# Mutating a minibinder against a pentatricopeptide repeat protein

The target is a pentatricopeptide repeat-containing protein from Pentapetalae, or possibly one domain of it.

Target sequence: MIRKRTNDRSTNRKQPSSLWKNCNNLRALKQIHANIIIKGFNSNRAALRELIFAGAMTISGVINYAHQMFAQITEPDVFMWNTMIRGSSQSQNPSKVVLLYTQMENRGVKPDKFTLY

Starting minibinder: MSLFEEVLETFEKYFPGNPEMLKDVKDLFSVMGVTDLDDVEEFIEILSNAVETLAESASDDESDSEIIEINTEMIDELKELLELYKAAS

Computed backbone of the complex, before any changes:
Amino acid sequence: MIRKRTNDRSTNRKQPSSLWKNCNNLRALKQIHANIIIKGFNSNRAALRELIFAGAMTISGVINYAHQMFAQITEPDVFMWNTMIRGSSQSQNPSKVVLLYTQMENRGVKPDKFTLY
Amino acid sequence: MSLFEEVLETFEKYFPGNPEMLKDVKDLFSVMGVTDLDDVEEFIEILSNAVETLAESASDDESDSEIIEINTEMIDELKELLELYKAAS
Repeated sequence: MIRKRTNDRSTNRKQPSSLWKNCNNLRALKQIHANIIIKGFNSNRAALRELIFAGAMTISGVINYAHQMFAQITEPDVFMWNTMIRGSSQSQNPSKVVLLYTQMENRGVKPDKFTLY
Repeated sequence: MSLFEEVLETFEKYFPGNPEMLKDVKDLFSVMGVTDLDDVEEFIEILSNAVETLAESASDDESDSEIIEINTEMIDELKELLELYKAAS
């Protein structure tokens, strides 16, 4: 997906965000995932952050799909790590929190003040 | 040869020399847990909807039209492939 010139606001200001309005279940998450792939013959790092956030934080009951998506991402950034850790904590999966934190450090991604909040 | 392998070959046909696209497709298959014909049918439907969404939001830009045409032709071929496997089962 090609970004517009400005990036001072969330995606809701531009028309590409319309796909996210009713993303409230696994089928819709899969649909957005496919849209990113179809459009993502270019860089789509920001779209991956949104996808991970939706799967881990916004949509209830799909955290397992989010973990599988995250496992496929090459060199996830601090935001993606923190999102998965927070989402796993809210889904009452504490063993996953410990695993994610350990993997984050093992891959050389430095935890920040938001990682274990 | 498996349906999954023929799906990947179809992607290579329409997007030759694009290992990143092929990795993305393999990753999506893995995340979706595609194991049987019903799973492949869901995958193709999701792709078709994604192309329709792109077409509805596309400008008159020539590059958008070309991407939509390529994906539409590929999806039509994937649908034909699925029907062949259904007929054989």

All structures and changes in binding described here are computed predictions, and none has been measured.

## E56A+N71Q

Against the starting design, E56A+N71Q has a large advantage in predicted binding. Binder position 56, in helix 3, has no stable contact as either Glu or Ala, and in helix 4 Gln71 rests against target Ile38 as Asn did. The pose shifts, though, bringing binder Val51 and Leu54 onto Ile38 and costing Lys23 its hydrogen bond to the backbone of target Gln72. Better burial of Ile38 may explain the gain, but neither mutation can be credited alone. This mutant becomes the parent sequence.

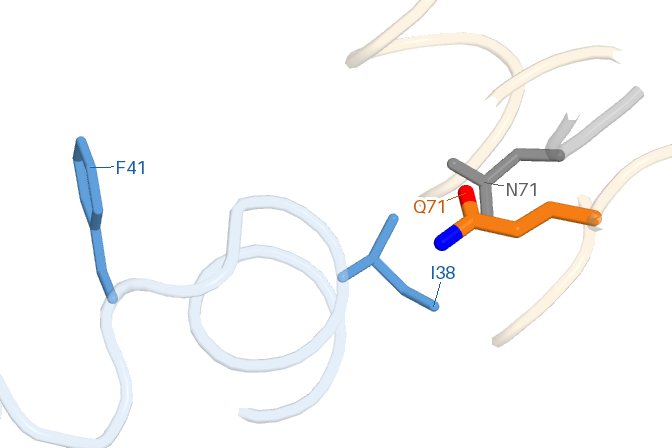
N71Q near target Ile38 and Phe41, with the old side chain gray, the new one orange and target residues blue. These views use one predicted model apiece and draw its polar contacts as dashes; the text counts only contacts that most of the models share.

## M32K+Q71K

When M32K+Q71K is introduced into the parent sequence, predicted binding declines. Met32, in helix 2, lay against target Lys30, and Gln71 against target Ile38; neither lysine holds a contact. The binder moves, and its Asp24 lets go of target Asn42. Positive charge is plausibly unwelcome beside a lysine and a hydrophobic side chain. The parent stays.

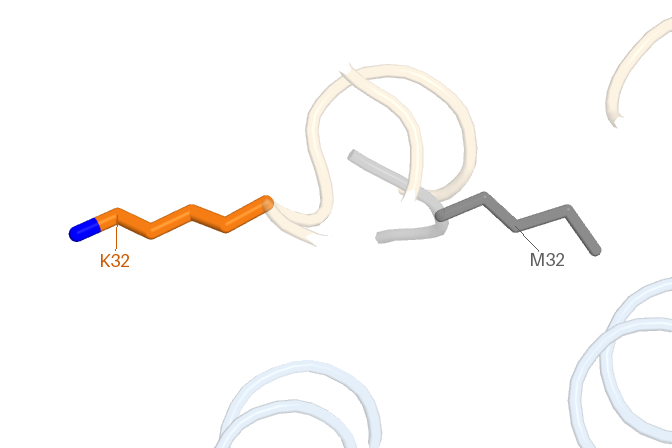
M32K, with the old binder laid onto the new pose and no target residue close enough to draw.

## D24T+E42G+I46M+L47V

With D24T+E42G+I46M+L47V, the modelled complex seems far more loosely bound. No reliable pose emerges, so we can only reason from the parent. There, binder Glu42 forms salt bridges with target Arg27 and Lys30, Ile46 nestles against those residues and Gln31, Leu47 meets Ile38, and Asp24 hydrogen-bonds to Asn42. Glycine removes the salt bridges and tends to loosen a helix, making it a reasonable suspect.

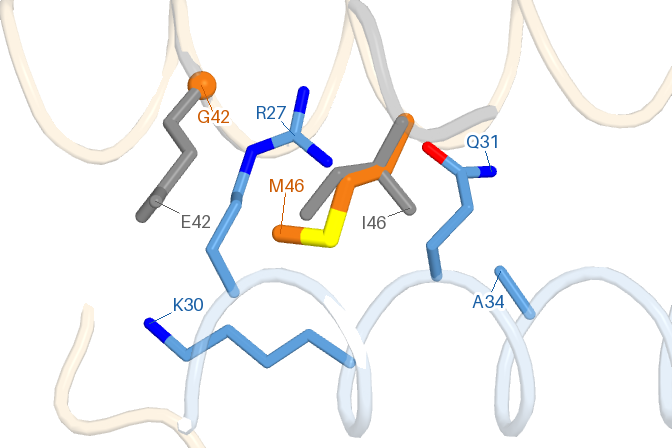
I46M and E42G laid onto the parent's pose, with target Arg27, Lys30, Gln31 and Ala34.

## D24K+D27N+N49L+A50G

D24K+D27N+N49L+A50G severely undermines the predicted interaction, leaving the binder's placement uncertain. Helix 2 gives up acidic residues that touched target Ile37, Asn42 and Gln72. In helix 3, leucine cannot reproduce Asn49's side-chain hydrogen bonding to target Gln31, and glycine lacks the methyl group that Ala50 tucks among target Ala34, Asn35 and Ile38. Any of these could contribute.

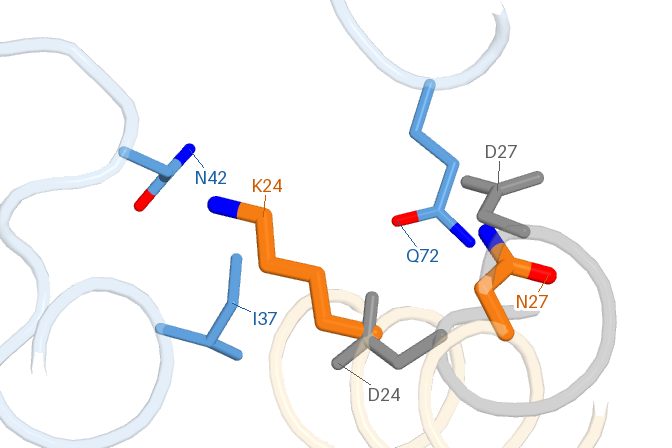
D24K and D27N, with target Ile37, Asn42 and Gln72.

## M21S+V31L+M32R+I46L

The predicted interaction with the M21S+V31L+M32R+I46L mutant suffers badly, and no convincing complex forms. Serine shortens binder Met21, which reached target Ile37 and Ile38, while Arg32 would put positive charge near target Lys30. The leucines keep positions 31 and 46 hydrophobic but move the branch point, which may spoil the fit around target Tyr65 and Gln31, respectively.

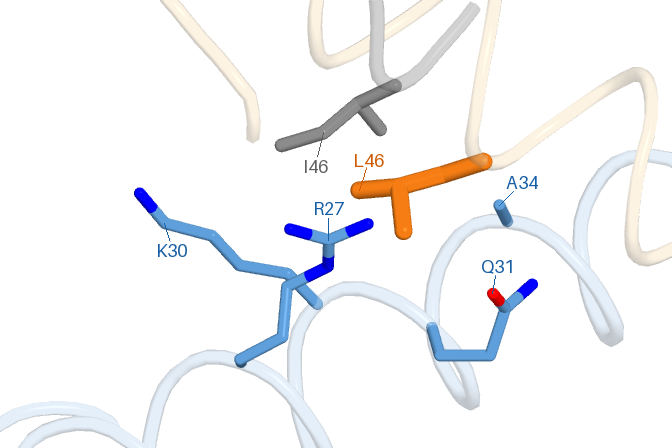
I46L, with target Arg27, Lys30, Gln31 and Ala34.

## D24T+I46Y

Between D24T+I46Y and the parent sequence, the predicted advantage goes to the parent. Both positions keep their partners: Thr24 still hydrogen-bonds to target Asn42, and Tyr46 still lies along target Arg27, Lys30 and Gln31. Elsewhere, binder Gln71 gains a hydrogen bond to the target's Ile38 backbone, but Leu28 lifts off target Ala34 and Ile37. Perhaps the bulky ring disturbs the neighboring hydrophobic fit.

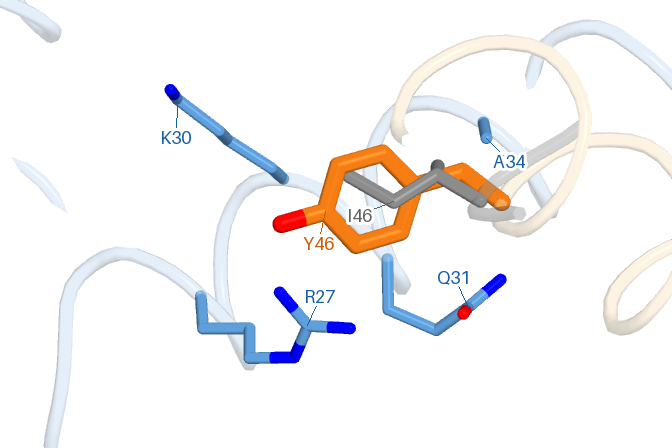
I46Y, with target Arg27, Lys30, Gln31 and Ala34.

## M32Q+E45Y+V51K+Q71W

Putting M32Q+E45Y+V51K+Q71W into the parent sequence weakens predicted binding. Tyr45 leans on target Arg27 but cannot replace the glutamate's salt bridge, and Lys51 only grazes target Ile38, which valine covered. Trp71 extends from Ile38 to Ile37, yet the pose shifts, Gln32 finds no partner in place of target Lys30, and binder Val31 leaves target Met69 and Gln72. New contacts from binder residues 23, 24 and 27 apparently fail to compensate.

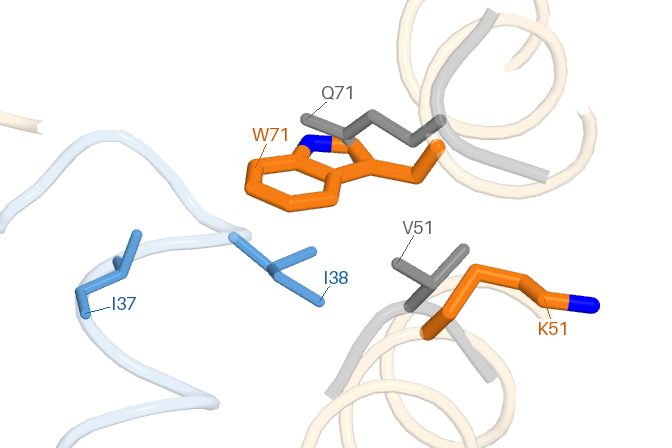
Q71W and V51K, with target Ile37 and Ile38.

## L28I+E42Q+I46M+L54G

With L28I+E42Q+I46M+L54G, the complex is predicted to be much looser, and its geometry cannot be trusted. Gln42 has roughly glutamate's shape without the charge that paired with target Arg27 and Lys30, and Met46 alters the fit beside them. Gly54 withdraws a side chain from target Ile38, while Ile28 reshapes the contact with target His33, Ala34 and Ile37. The damage cannot be apportioned.

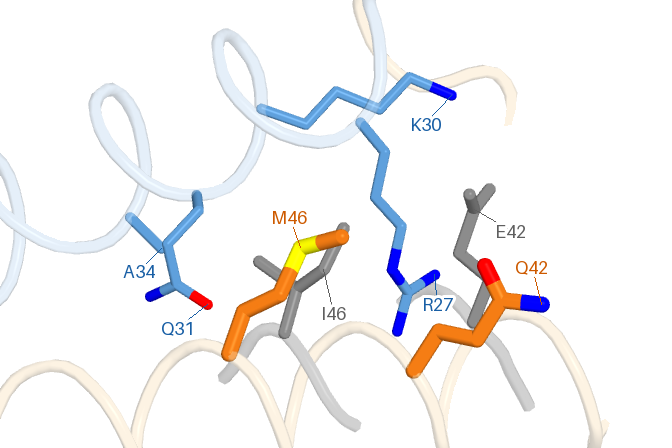
I46M and E42Q, with target Arg27, Lys30, Gln31 and Ala34.

## V25I+V31G

V25I+V31G strongly undermines the modelled interaction, and the binder finds no dependable position. Binder Val25 only brushed target Ile37, whereas Val31 filled the space among target Tyr65, Gln68, Met69 and Gln72. Glycine would empty that site and destabilize helix 2, so it is the likelier cause.

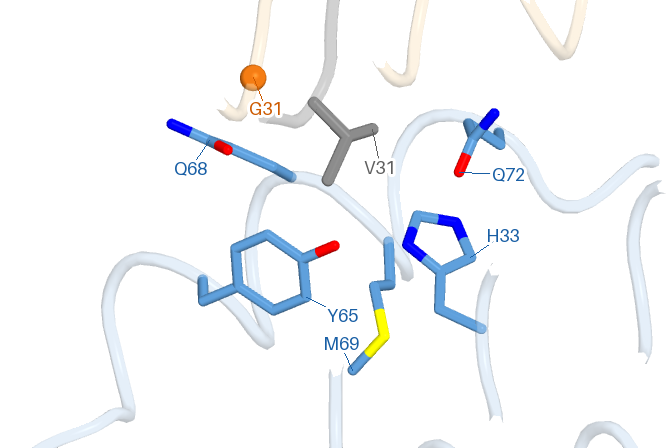
V31G, with target His33, Tyr65, Gln68, Met69 and Gln72.

## I46N+A50W+L54W+Q71Y

The I46N+A50W+L54W+Q71Y mutant suffers a large predicted loss of binding, with no credible docking arrangement. Binder Ala50, Leu54 and Gln71 all touched target Ile38, so aromatic rings at all of them probably overcrowd it, especially where only a methyl sat. Asn46 also removes hydrophobic surface from beside target Arg27, Lys30 and Gln31.

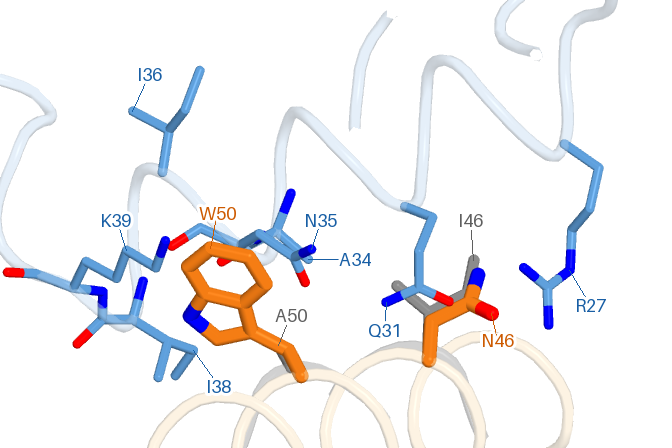
A50W and I46N laid onto the parent's pose, with target Arg27, Gln31, Ala34, Asn35, Ile36, Ile38 and Lys39.

## D27G+E45L+L47D+N49D

Compared with D27G+E45L+L47D+N49D, the parent sequence is heavily favored in predicted binding; the mutant's pose is unresolved. Asp47 would press a charge against target Ile38, a likely penalty, and Leu45 forfeits the salt bridge to target Arg27. Asp49 changes the hydrogen-bonding partner of target Gln31, and Gly27 removes the side chain that met target Gln72.

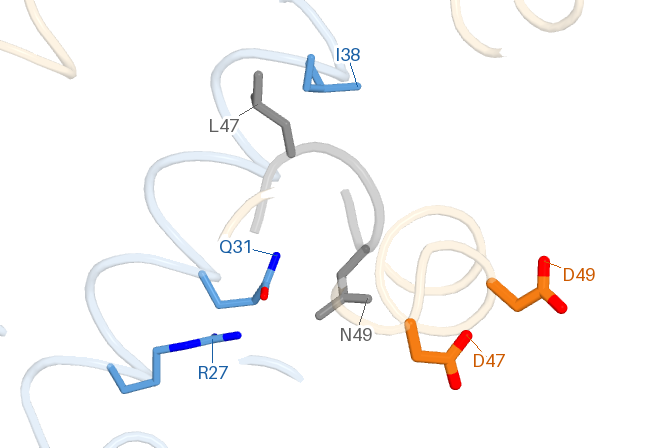
N49D and L47D laid onto the parent's pose, with target Arg27, Gln31 and Ile38.

## M32Q+L54F

When M32Q+L54F enters the parent sequence, predicted binding improves. Methionine simply lay against target Lys30; Gln32 keeps that contact, reaches target Tyr65, and hydrogen-bonds to both Tyr65 and the Lys30 backbone. Phe54 spreads from target Ile38 onto Lys39, and binder Gln71 bonds to the Ile38 backbone. These gains seem to outweigh losing binder Glu42's salt bridge to target Arg27 and Val31's contact with target Met69. Gln32 had no partner in the earlier, shifted pose, so its value probably depends on context. Both mutations are carried forward.

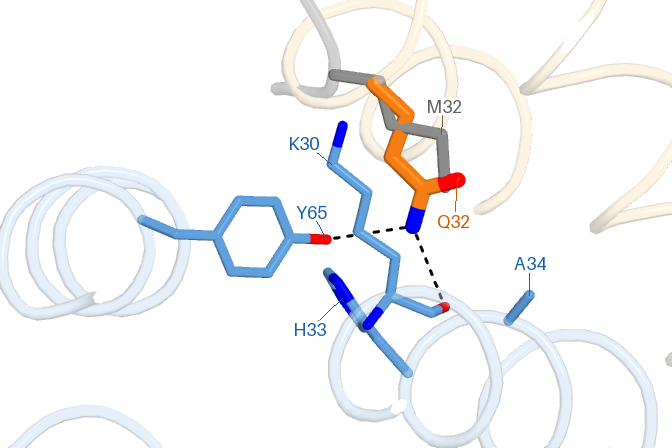
M32Q, with the old binder laid onto the new pose, beside target Lys30, His33, Ala34 and Tyr65.

## V31T+A58S+S63A+E83D

With V31T+A58S+S63A+E83D, the modelled complex seems about as tightly bound as before. Threonine, similar in shape to valine, stays against target Tyr65 and Gln68 and hydrogen-bonds to Gln72, while binder Glu42 recovers its salt bridge to target Arg27. Binder position 58, in a loop, and positions 63 and 83, in helix 4, have no lasting contact before or after. The parent is retained.

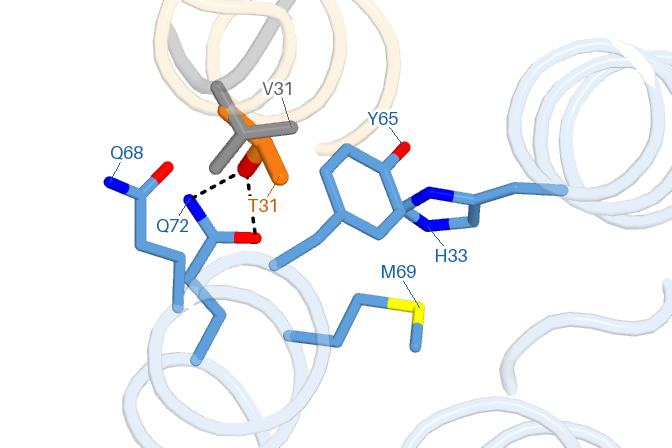
V31T, with target His33, Tyr65, Gln68, Met69 and Gln72.

## V31I+Q32M

V31I+Q32M sharply weakens the predicted interaction. Ile31 keeps valine's partners and adds target Met69, but Met32 touches only target Lys30, giving up the hydrogen bonds to its backbone and to Tyr65. Binder Met21 also slips off target Ile38. The lost bonds are a plausible cause, although the contacts do not fully explain so large a drop.

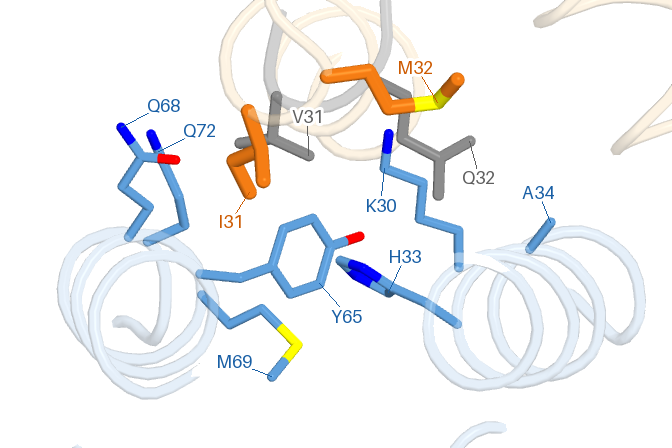
V31I and Q32M, with target Lys30, His33, Ala34, Tyr65, Gln68, Met69 and Gln72.

## S57T+L84K

The predicted interaction with the S57T+L84K mutant is essentially unaffected. Binder residue 57 skims target Lys39 as either serine or threonine, and residue 84, in helix 4, makes no persistent contact either way. Neither mutation is adopted.

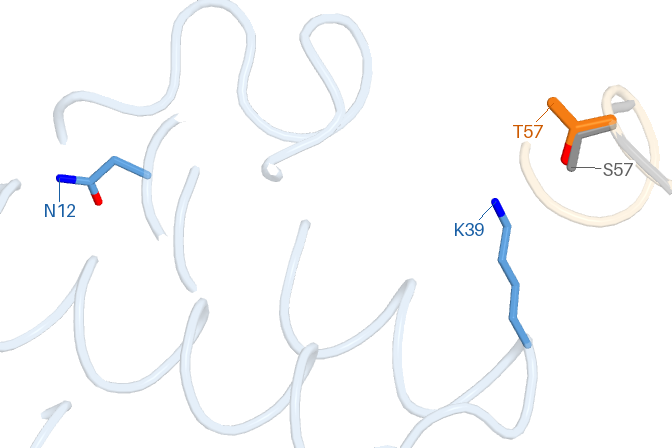
S57T, with target Asn12 and Lys39.

## Q32R+E45I

Against Q32R+E45I, the parent sequence has a large predicted advantage, and the mutant cannot be placed reliably. Arginine replaces the amide that bonded to target Lys30 and Tyr65, while isoleucine removes Glu45's salt bridge to target Arg27. Both make the binder more positive opposite a basic patch, which probably works against it.

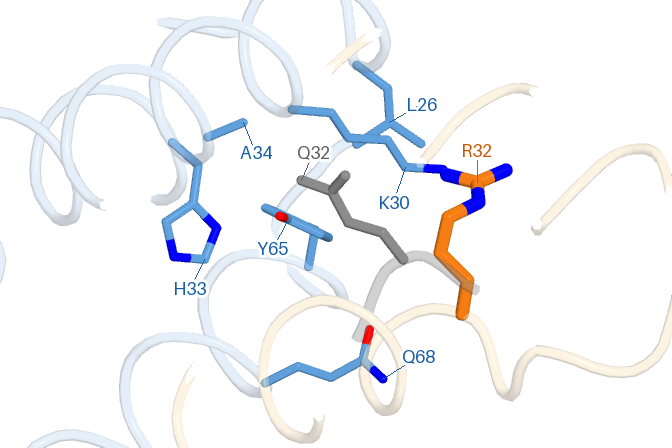
Q32R laid onto the parent's pose, with target Leu26, Lys30, His33, Ala34, Tyr65 and Gln68.

## D27G+V31I+T53E+S57T

Introducing D27G+V31I+T53E+S57T into the parent sequence improves predicted binding. Ile31 adds target His33 to valine's partners, and Glu53 reaches target Pro16, where threonine only skirted Asn35. Gly27 largely releases target Gln72, and Thr57 remains marginal at Lys39. Binder Asp24 trades target Asn42 for Phe41, and Glu42 regains its salt bridge to target Arg27. No single mutation earns the credit, but Ile31 is evidently tolerated here, with Gln32 intact, supporting the suspicion that Q32M drove the earlier loss. This mutant is kept.

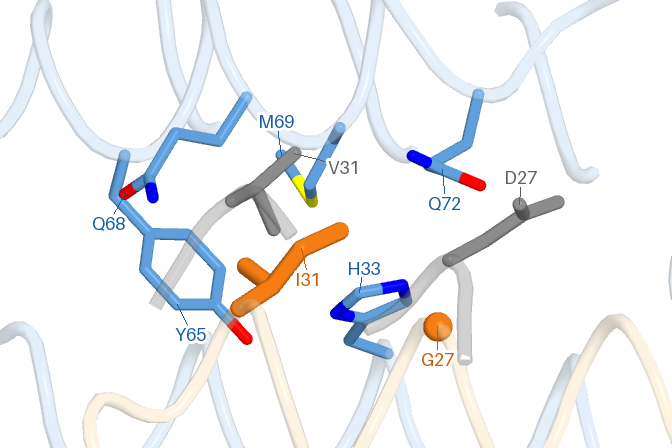
V31I and D27G, with target His33, Tyr65, Gln68, Met69 and Gln72.

## What this target wants from a binder

The best design carries D27G+V31I+M32Q+T53E+L54F+E56A+S57T+N71Q. It is predicted to bind far better than the start, with a confidently modelled interface.

Final sequence: MSLFEEVLETFEKYFPGNPEMLKDVKGLFSIQGVTDLDDVEEFIEILSNAVEEFAATASDDESDSEIIEIQTEMIDELKELLELYKAAS

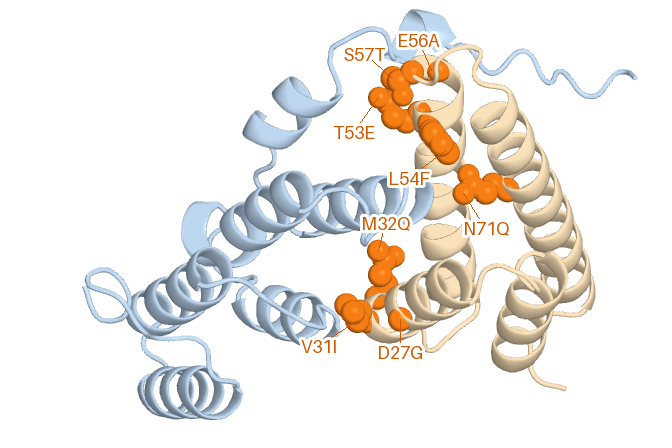
The final complex, with the target pale blue, the binder pale orange and side chains that differ from the start as orange spheres.

The predictions favor a close hydrophobic fit around target Ile37 and Ile38, supplied by binder Met21, Leu28, Leu47, Val51 and Phe54, with a small Ala50 among them and Gln71 bonding to the Ile38 backbone. At binder position 31, facing target Tyr65 and Gln68, they favor a β-branched side chain: valine, threonine and isoleucine can each serve. Next door, they favor glutamine at 32, where it can hydrogen-bond to target Tyr65 and the Lys30 backbone.

Opposite target Arg27, Lys30 and Gln31, they favor acidic residues at binder positions 42 and 45, isoleucine at 46 and a hydrogen-bonding asparagine at 49. Every mutant that changes one of these fares worse, though always alongside other mutations.

With the same caution about combined changes, the predictions argue against positive charge at binder position 32, charged residues at 47, 51 or 71 beside target Ile38, several large rings crowded around that isoleucine, and glycine at 31, 42, 50 or 54.